# Substitutions in a minibinder against a cupin barrel protein

The target was the Cupin 2 conserved barrel domain-containing protein of Actinomycetes bacterium.

Target sequence: MSDKYELISNNAVPKFLEPENALELKTLLNSANSAGAVSVTEVEISGEHRKLRTNSILRTYYLVSGNLEFEVDGETGIFLNPGDLLTLKQGCEYSLKGNAKYLVMNTPAFKDGDDTYLM

Starting minibinder: PEYGYETEEQQEEFVQANLDYLDENGIDDPELRKEVELFGYRLARFAEKKDLDQDDVIAVLEQRKAQNPEYLSPVIEVFLSVLQ

Here is the predicted structure of the unmutated complex.
Amino acid sequence: MSDKYELISNNAVPKFLEPENALELKTLLNSANSAGAVSVTEVEISGEHRKLRTNSILRTYYLVSGNLEFEVDGETGIFLNPGDLLTLKQGCEYSLKGNAKYLVMNTPAFKDGDDTYLM
Amino acid sequence: PEYGYETEEQQEEFVQANLDYLDENGIDDPELRKEVELFGYRLARFAEKKDLDQDDVIAVLEQRKAQNPEYLSPVIEVFLSVLQ
């Protein structure tokens, strides 16, 4: 077995539920399996996510399918189409809603304290 | 008691039961009360969308408790107390 690569089989990744944010999620990469470099989480959203501030240096959303709308620092109407990517810098306050599958990525990898919930 | 999640009336009954728990236990905390109401509607709507029964809802709450979300821990305990 090579130590130069790792295949993460999606259907082997456990699913977690965040009902308060309307999420089902699978963490594909985390601090442990990326050496802290990046986290990558596959998410299905079916409703409204609570408003939060990101404390990650860079948080990135990539829309896989469906419809997704963001409100960022009070600006509404930020719609993603499949294939679109939205980056959020440290300190952004935002919420999102929709019926969608997306990836959310944090660089460096997600850690406790990277989310501050406002509502 | 068992709660349904499919109708607005059922969702309201579920949320009210958790608010009543606060009153019955002398818990006078306006911020907790606000969070219980908001989380309750979000949980009930999630349960409706995912066709969850009460055992499923309890399992979701236990999973969220195990993740130890500090801001939600007091809220989750209210719901677990009412449902269990």
């Amino acid at each position: 077995m090579s130590d130069k690569y790792e295949l993460i089989s999606n259907n082997a990744v456990p699913k977690f539920l965040e009902p308060e944010n309307a999420l089902e999620l699978k963490t594909l990469l985390n601090s442990a399996n990326s050496a802290g470099a990046v986290s990558v989480t596959e998410v299905e959203i079916s409703g409204e996510h609570r408003k939060l501030r990101t404390n990650s240096i860079l948080r990135t959303y990539y829309l896989v399918s469906g419809n997704l709308e963001f409100e960022v620092d009070g600006e509404t109407g930020i719609f993603l189409n499949p294939g679109d990517l939205l980056t959020l810098k440290q300190g952004c306050e935002y919420s999102l809603k929709g019926n969608a599958k997306y990836l959310v990525m944090n660089t460096p990898a997600f850690k406790d304290g990277d989310d501050t919930y406002l509502m | 008691p068992e709660y349904g999640y499919e109708t607005e009336e059922q969702q309201e009954e579920f949320v009210q039961a958790n608010l009543d728990y606060l009153d019955e236990n002398g818990i006078d905390d306006p911020e907790l009360r606000k969070e219980v109401e908001l989380f309750g509607y979000r949980l009930a709507r999630f349960a409706e969308k995912k066709d969850l029964d009460q055992d499923d809802v309890i399992a979701v709450l236990e999973q969220r408790k195990a993740q130890n979300p500090e801001y939600l821990s007091p809220v989750i305990e209210v719901f677990l107390s009412v449902l269990q």

The structures and binding effects described here, however plausible, were computed rather than measured.

## Trial 1: R64L/Y71F

R64L/Y71F scored far below the starting design. In helix 3 of the binder, R64 had rested against target E18 and P19 and formed a salt bridge with E20. Leucine touched L17 and P19 but could not pair with the acid. In a binder loop, F71 lost the contact that tyrosine had made with target Y117. The substitutions' separate costs were unresolved.

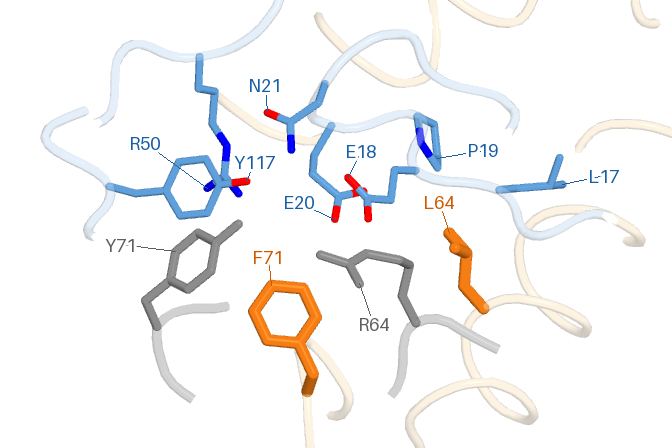
R64L/Y71F near target L17, P19, E20 and Y117, with old side chains in gray, new ones in orange and target residues in blue. In every panel, a dashed line is a polar contact in that particular model; the text counts only contacts that most of the models share.

## Trial 2: V57A

V57A, in helix 3, was expected to reduce affinity sharply. Neither side chain made steady contact with the target, so the contacts offered no explanation. The smaller alanine may have weakened packing within the binder itself.

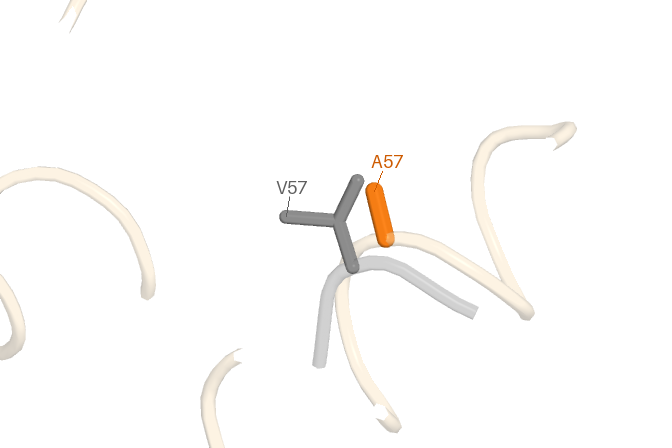
V57A, with no target residue close enough to be drawn.

## Trial 3: K50H/R64K

K50H/R64K underperformed badly in silico, and no reliable binding mode emerged. K50, in helix 2 of the binder, had formed a salt bridge with E24 on a target strand. Histidine is shorter and usually uncharged, while lysine at 64 lacks arginine's broad guanidinium group. Both pairings with target acids may therefore have suffered.

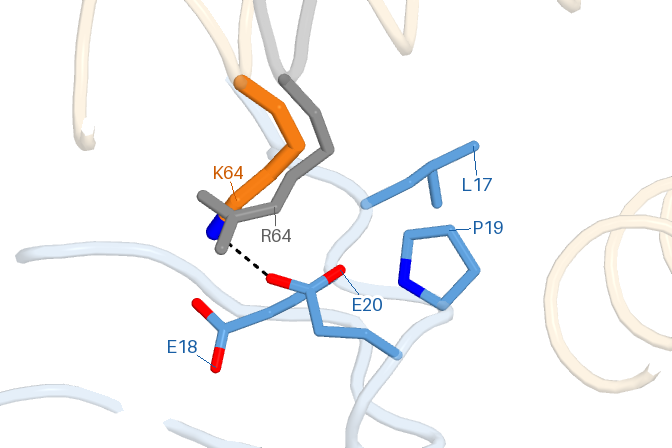
R64K beside target L17, E18, P19 and E20.

## Trial 4: F46E

F46E was predicted to be strongly deleterious, leaving the binder's placement uncertain. From helix 2, the F46 ring had covered target L17, P19 and A22. A carboxylate is costly to bury against such nonpolar side chains, and the nearby target acids probably made it less welcome still.

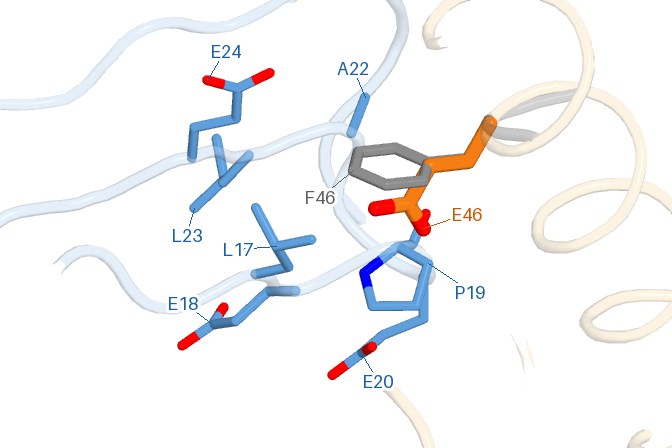
F46E laid onto the earlier design's pose, near target L17, P19, A22 and E24.

## Trial 5: P1Q/E48V

With P1Q/E48V the modelled interface improved, and this design became the running best. Neither the binder's N-terminal residue nor its position 48, in helix 2, touched the target steadily before or after. The gain was thus unexplained by direct contacts and could not be assigned to either substitution.

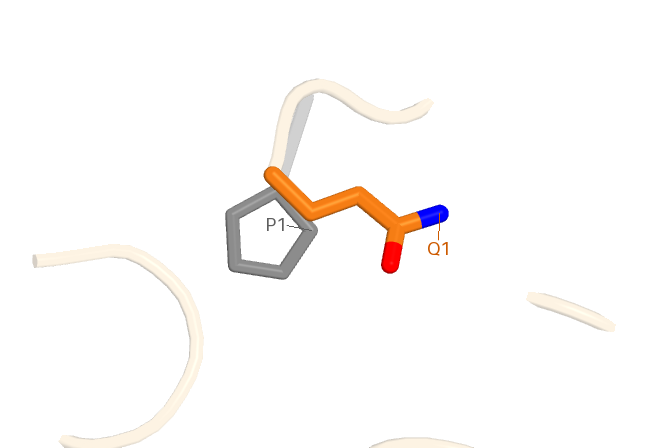
P1Q, with no target residue close enough to be drawn.

## Trial 6: K50R/Q63A

K50R/Q63A was predicted to be neutral and was not carried forward. Arginine preserved the salt bridge with target E24. Alanine, in helix 3, gave up Q63's contact with target F16 and its hydrogen bond to the L17 backbone, while binder Q67 came to lie against F16. That neighbour may have compensated, although opposing effects of the two substitutions could not be excluded.

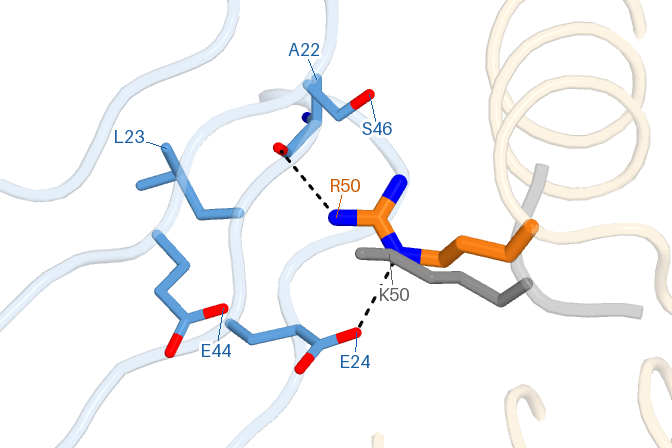
K50R near target A22, L23, E24 and S46.

## Trial 7: F46Q

F46Q scored far below the running best. Glutamine still reached target L17 and P19 and added a hydrogen bond to the L23 backbone, but lost A22. Binder K50 also ended up near the like-charged target K15. Even a neutral, hydrogen-bonding side chain was apparently a poor exchange for a ring on this nonpolar patch.

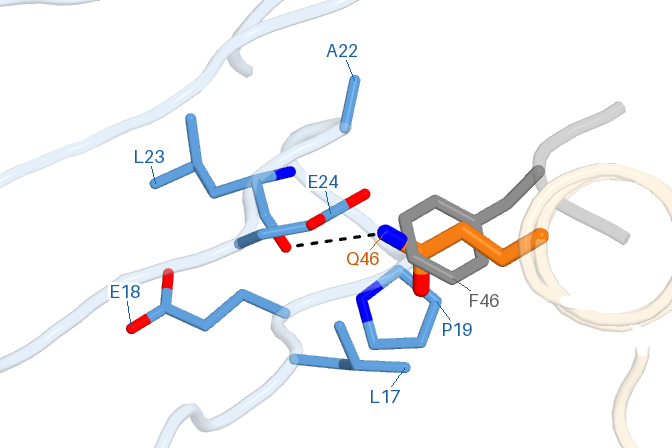
F46Q near target L17, P19, A22 and L23.

## Trial 8: Q63E/Y71R

Q63E/Y71R was expected to reduce affinity greatly, and the complex could not be modelled with confidence. Glutamate at 63 lacks the amide hydrogens that glutamine can offer the target's L17 backbone. In the running best, Y71 had hydrogen-bonded to target E20 and leaned on R50 and Y117, so an arginine there may have been repelled by R50.

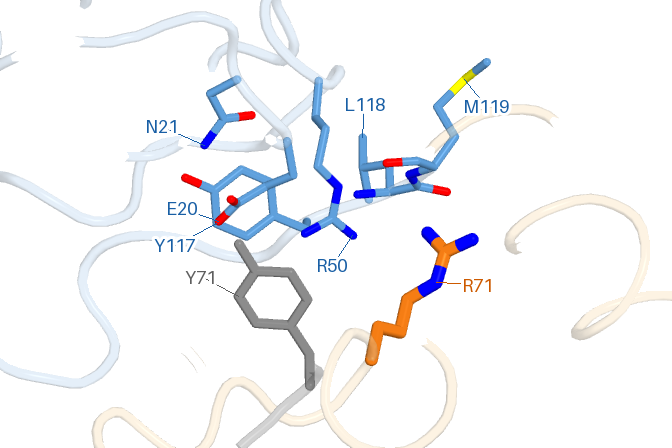
Y71R near target E20, R50 and Y117.

## Trial 9: F46W/R64L

The modelled interface deteriorated with F46W/R64L. Tryptophan kept target P19 and A22 but exchanged L17 for E24, suggesting that the larger ring sat differently on the patch. L64 again touched L17 and P19 without a salt bridge to E20. Either change could have been responsible.

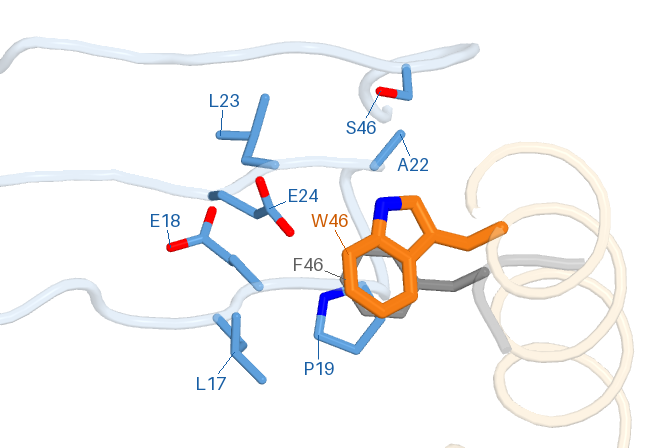
F46W near target L17, P19, A22 and E24.

## Trial 10: R64K

R64K alone was predicted to be strongly deleterious. Lysine retained the salt bridge with target E20 but no longer lay against E18 and P19. Binder E35 also lost its pairing with target R50, and binder R42 its hydrogen bonds to the target backbone. Positive charge was apparently insufficient at 64, where arginine's length and flat end probably supplied useful packing.

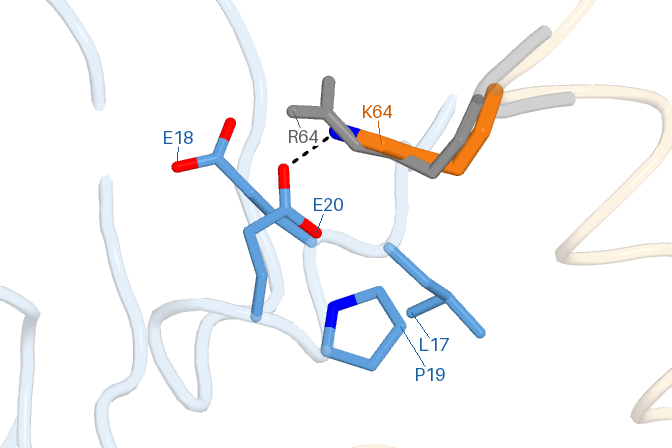
R64K beside target E18, P19 and E20.

## Trial 11: Y71E

Y71E outperformed the running best in silico and replaced it. Glutamate gave up the hydrogen bond to target E20, stayed against Y117 and formed a salt bridge with R50 in a target loop. This pairing plausibly outweighed the costs elsewhere: binder E35 lost its own bridge to R50, while binder R42 lost its backbone hydrogen bonds and sat close to R50's like charge.

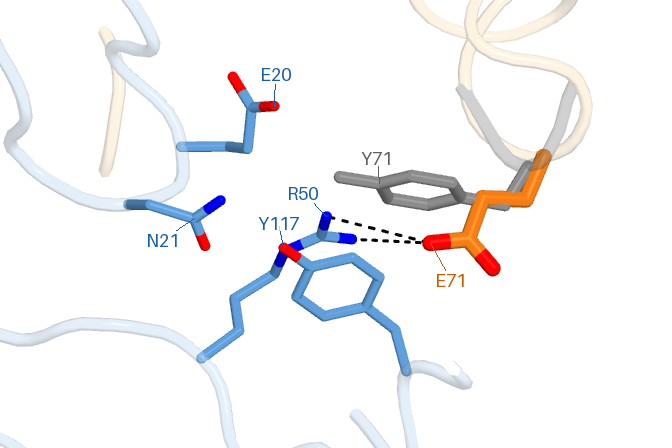
Y71E near target E20, R50 and Y117.

## Trial 12: F46K/K49L

F46K/K49L scored below the running best, and the binder docked differently. In helix 2, F46 had covered the target's nonpolar patch and K49 had hydrogen-bonded to the backbone of target S46. Now K46 paired with target D112, and L49 met F16 and T27. Losing the ring and the hydrogen bond may have released the binder from its original site.

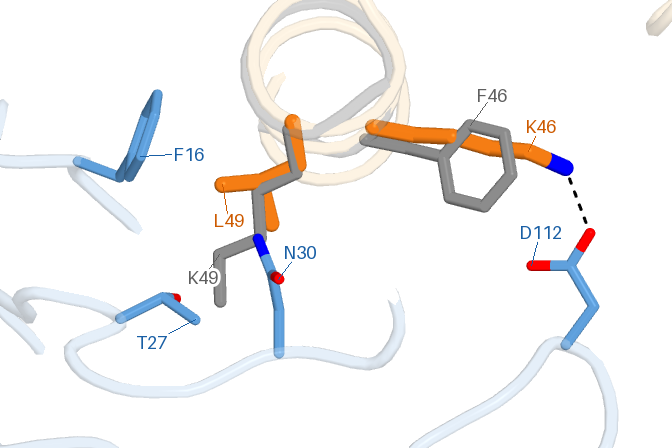
F46K/K49L with the old binder laid onto the new pose, near target F16, T27, N30 and D112.

## Trial 13: F46Y/R64I

F46Y/R64I underperformed by a wide margin in silico, with no dependable binding geometry. Tyrosine added a hydroxyl to the ring that had covered target L17, P19 and A22, and the short, branched isoleucine could not form a salt bridge with E20. Since even lysine had been costly at 64, the result could not be blamed on tyrosine.

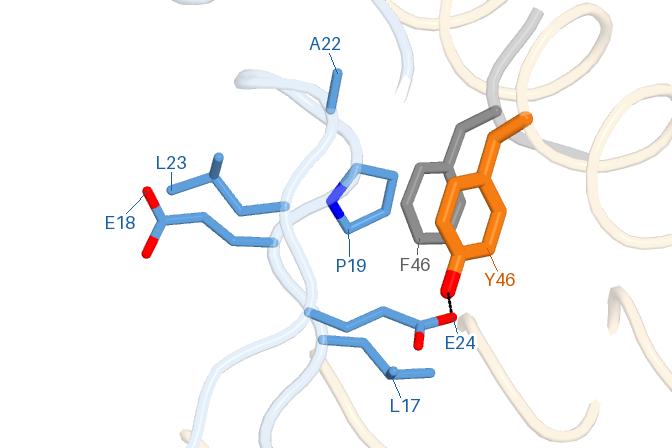
F46Y near target L17, P19, A22 and L23.

## Trial 14: R42E/P69D

R42E/P69D was expected to enhance affinity and became the running best. In helix 2, R42 had lain against target E20 and the like-charged R50. Glutamate kept the E20 contact and formed a salt bridge with R50. Binder E35 regained its bridge to R50 as E71 lost its own, and binder L38 settled against target R50 and M119. In the loop, D69 came near the like-charged target E20, whereas proline had made no steady contact. The charge reversal at 42 was thus the likelier source of the gain, though it was not tested alone.

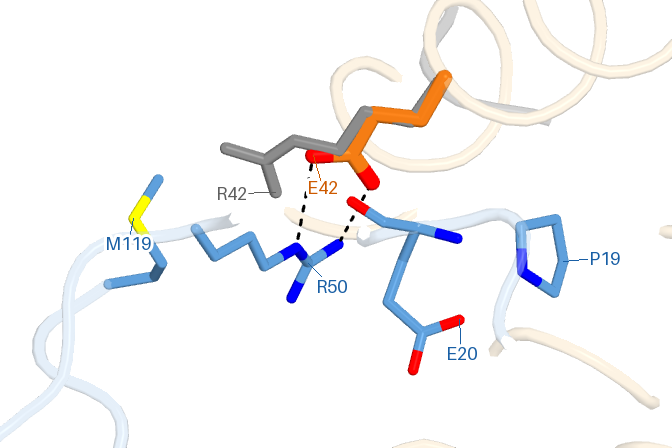
R42E near target P19, E20, R50 and M119.

## Trial 15: F46M/Q67W

The modelled interface deteriorated markedly with F46M/Q67W. Methionine reached the same target residues as phenylalanine, though with a flexible chain in place of a rigid ring. In helix 3, tryptophan kept Q67's contact with target F16 but lost its hydrogen bond to the L17 backbone. Binder Q63 also lost a hydrogen bond, to the backbone of target K15. Poorer packing and weaker backbone recognition were both possible causes.

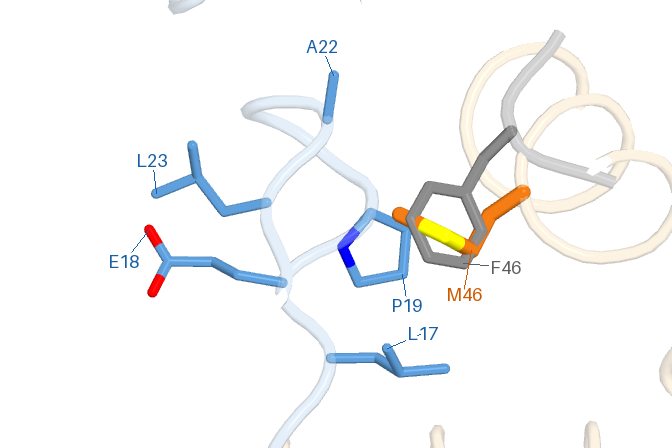
F46M near target L17, P19 and A22.

## Trial 16: E35D/K50N

E35D/K50N was predicted to be highly deleterious, and no credible complex was obtained. Both substitutions shortened helix 2 side chains that had formed salt bridges. Aspartate may have fallen short of target R50, and asparagine had no positive charge to offer target E24.

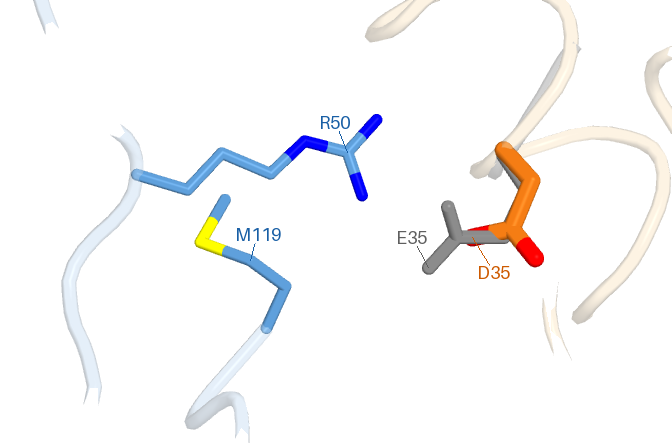
E35D laid onto the earlier design's pose, near target R50 and M119.

## What the predictions favored

The best design overall carried P1Q/R42E/E48V/P69D/Y71E. It scored far above the starting design, and its interface was predicted with confidence.

Final minibinder: QEYGYETEEQQEEFVQANLDYLDENGIDDPELRKEVELFGYELARFAVKKDLDQDDVIAVLEQRKAQNDEELSPVIEVFLSVLQ

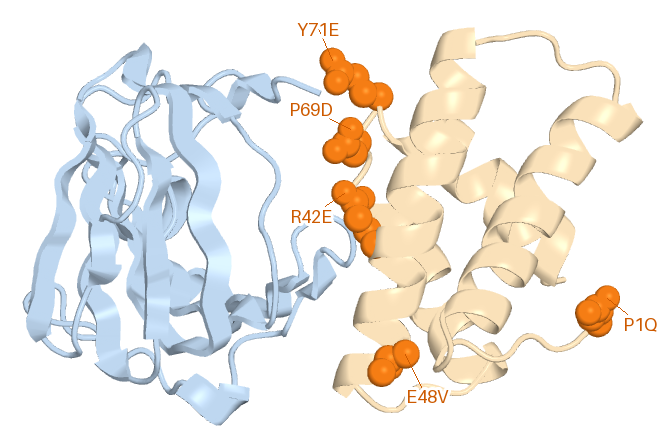
The whole final complex, with the target in pale blue, the binder in pale orange and side chains that differ from the start as orange spheres.

The predictions favored a nonpolar centre over target L17, P19 and A22, built from binder F46 with F39, L43 and V60. Phenylalanine at 46 was never bettered, although only its replacements by glutamate and glutamine were tested alone.

Around this centre, they favored complementary charges: arginine at binder position 64 for target E20, lysine or perhaps arginine at 50 for target E24, and glutamates at 35 and 42 facing target R50. Glutamate at 71 also helped, although its salt bridge did not persist. Glutamines at 63 and 67 hydrogen-bonded to the target backbone around L17, but Q63 appeared dispensable in one pairing.

The predictions argued against polar or charged residues at 46, replacing R64 even with lysine, and shrinking V57 to alanine despite its lack of target contact. Less certainly, they also disfavored shortening the salt-bridging side chains and placing positive charge beside target R50.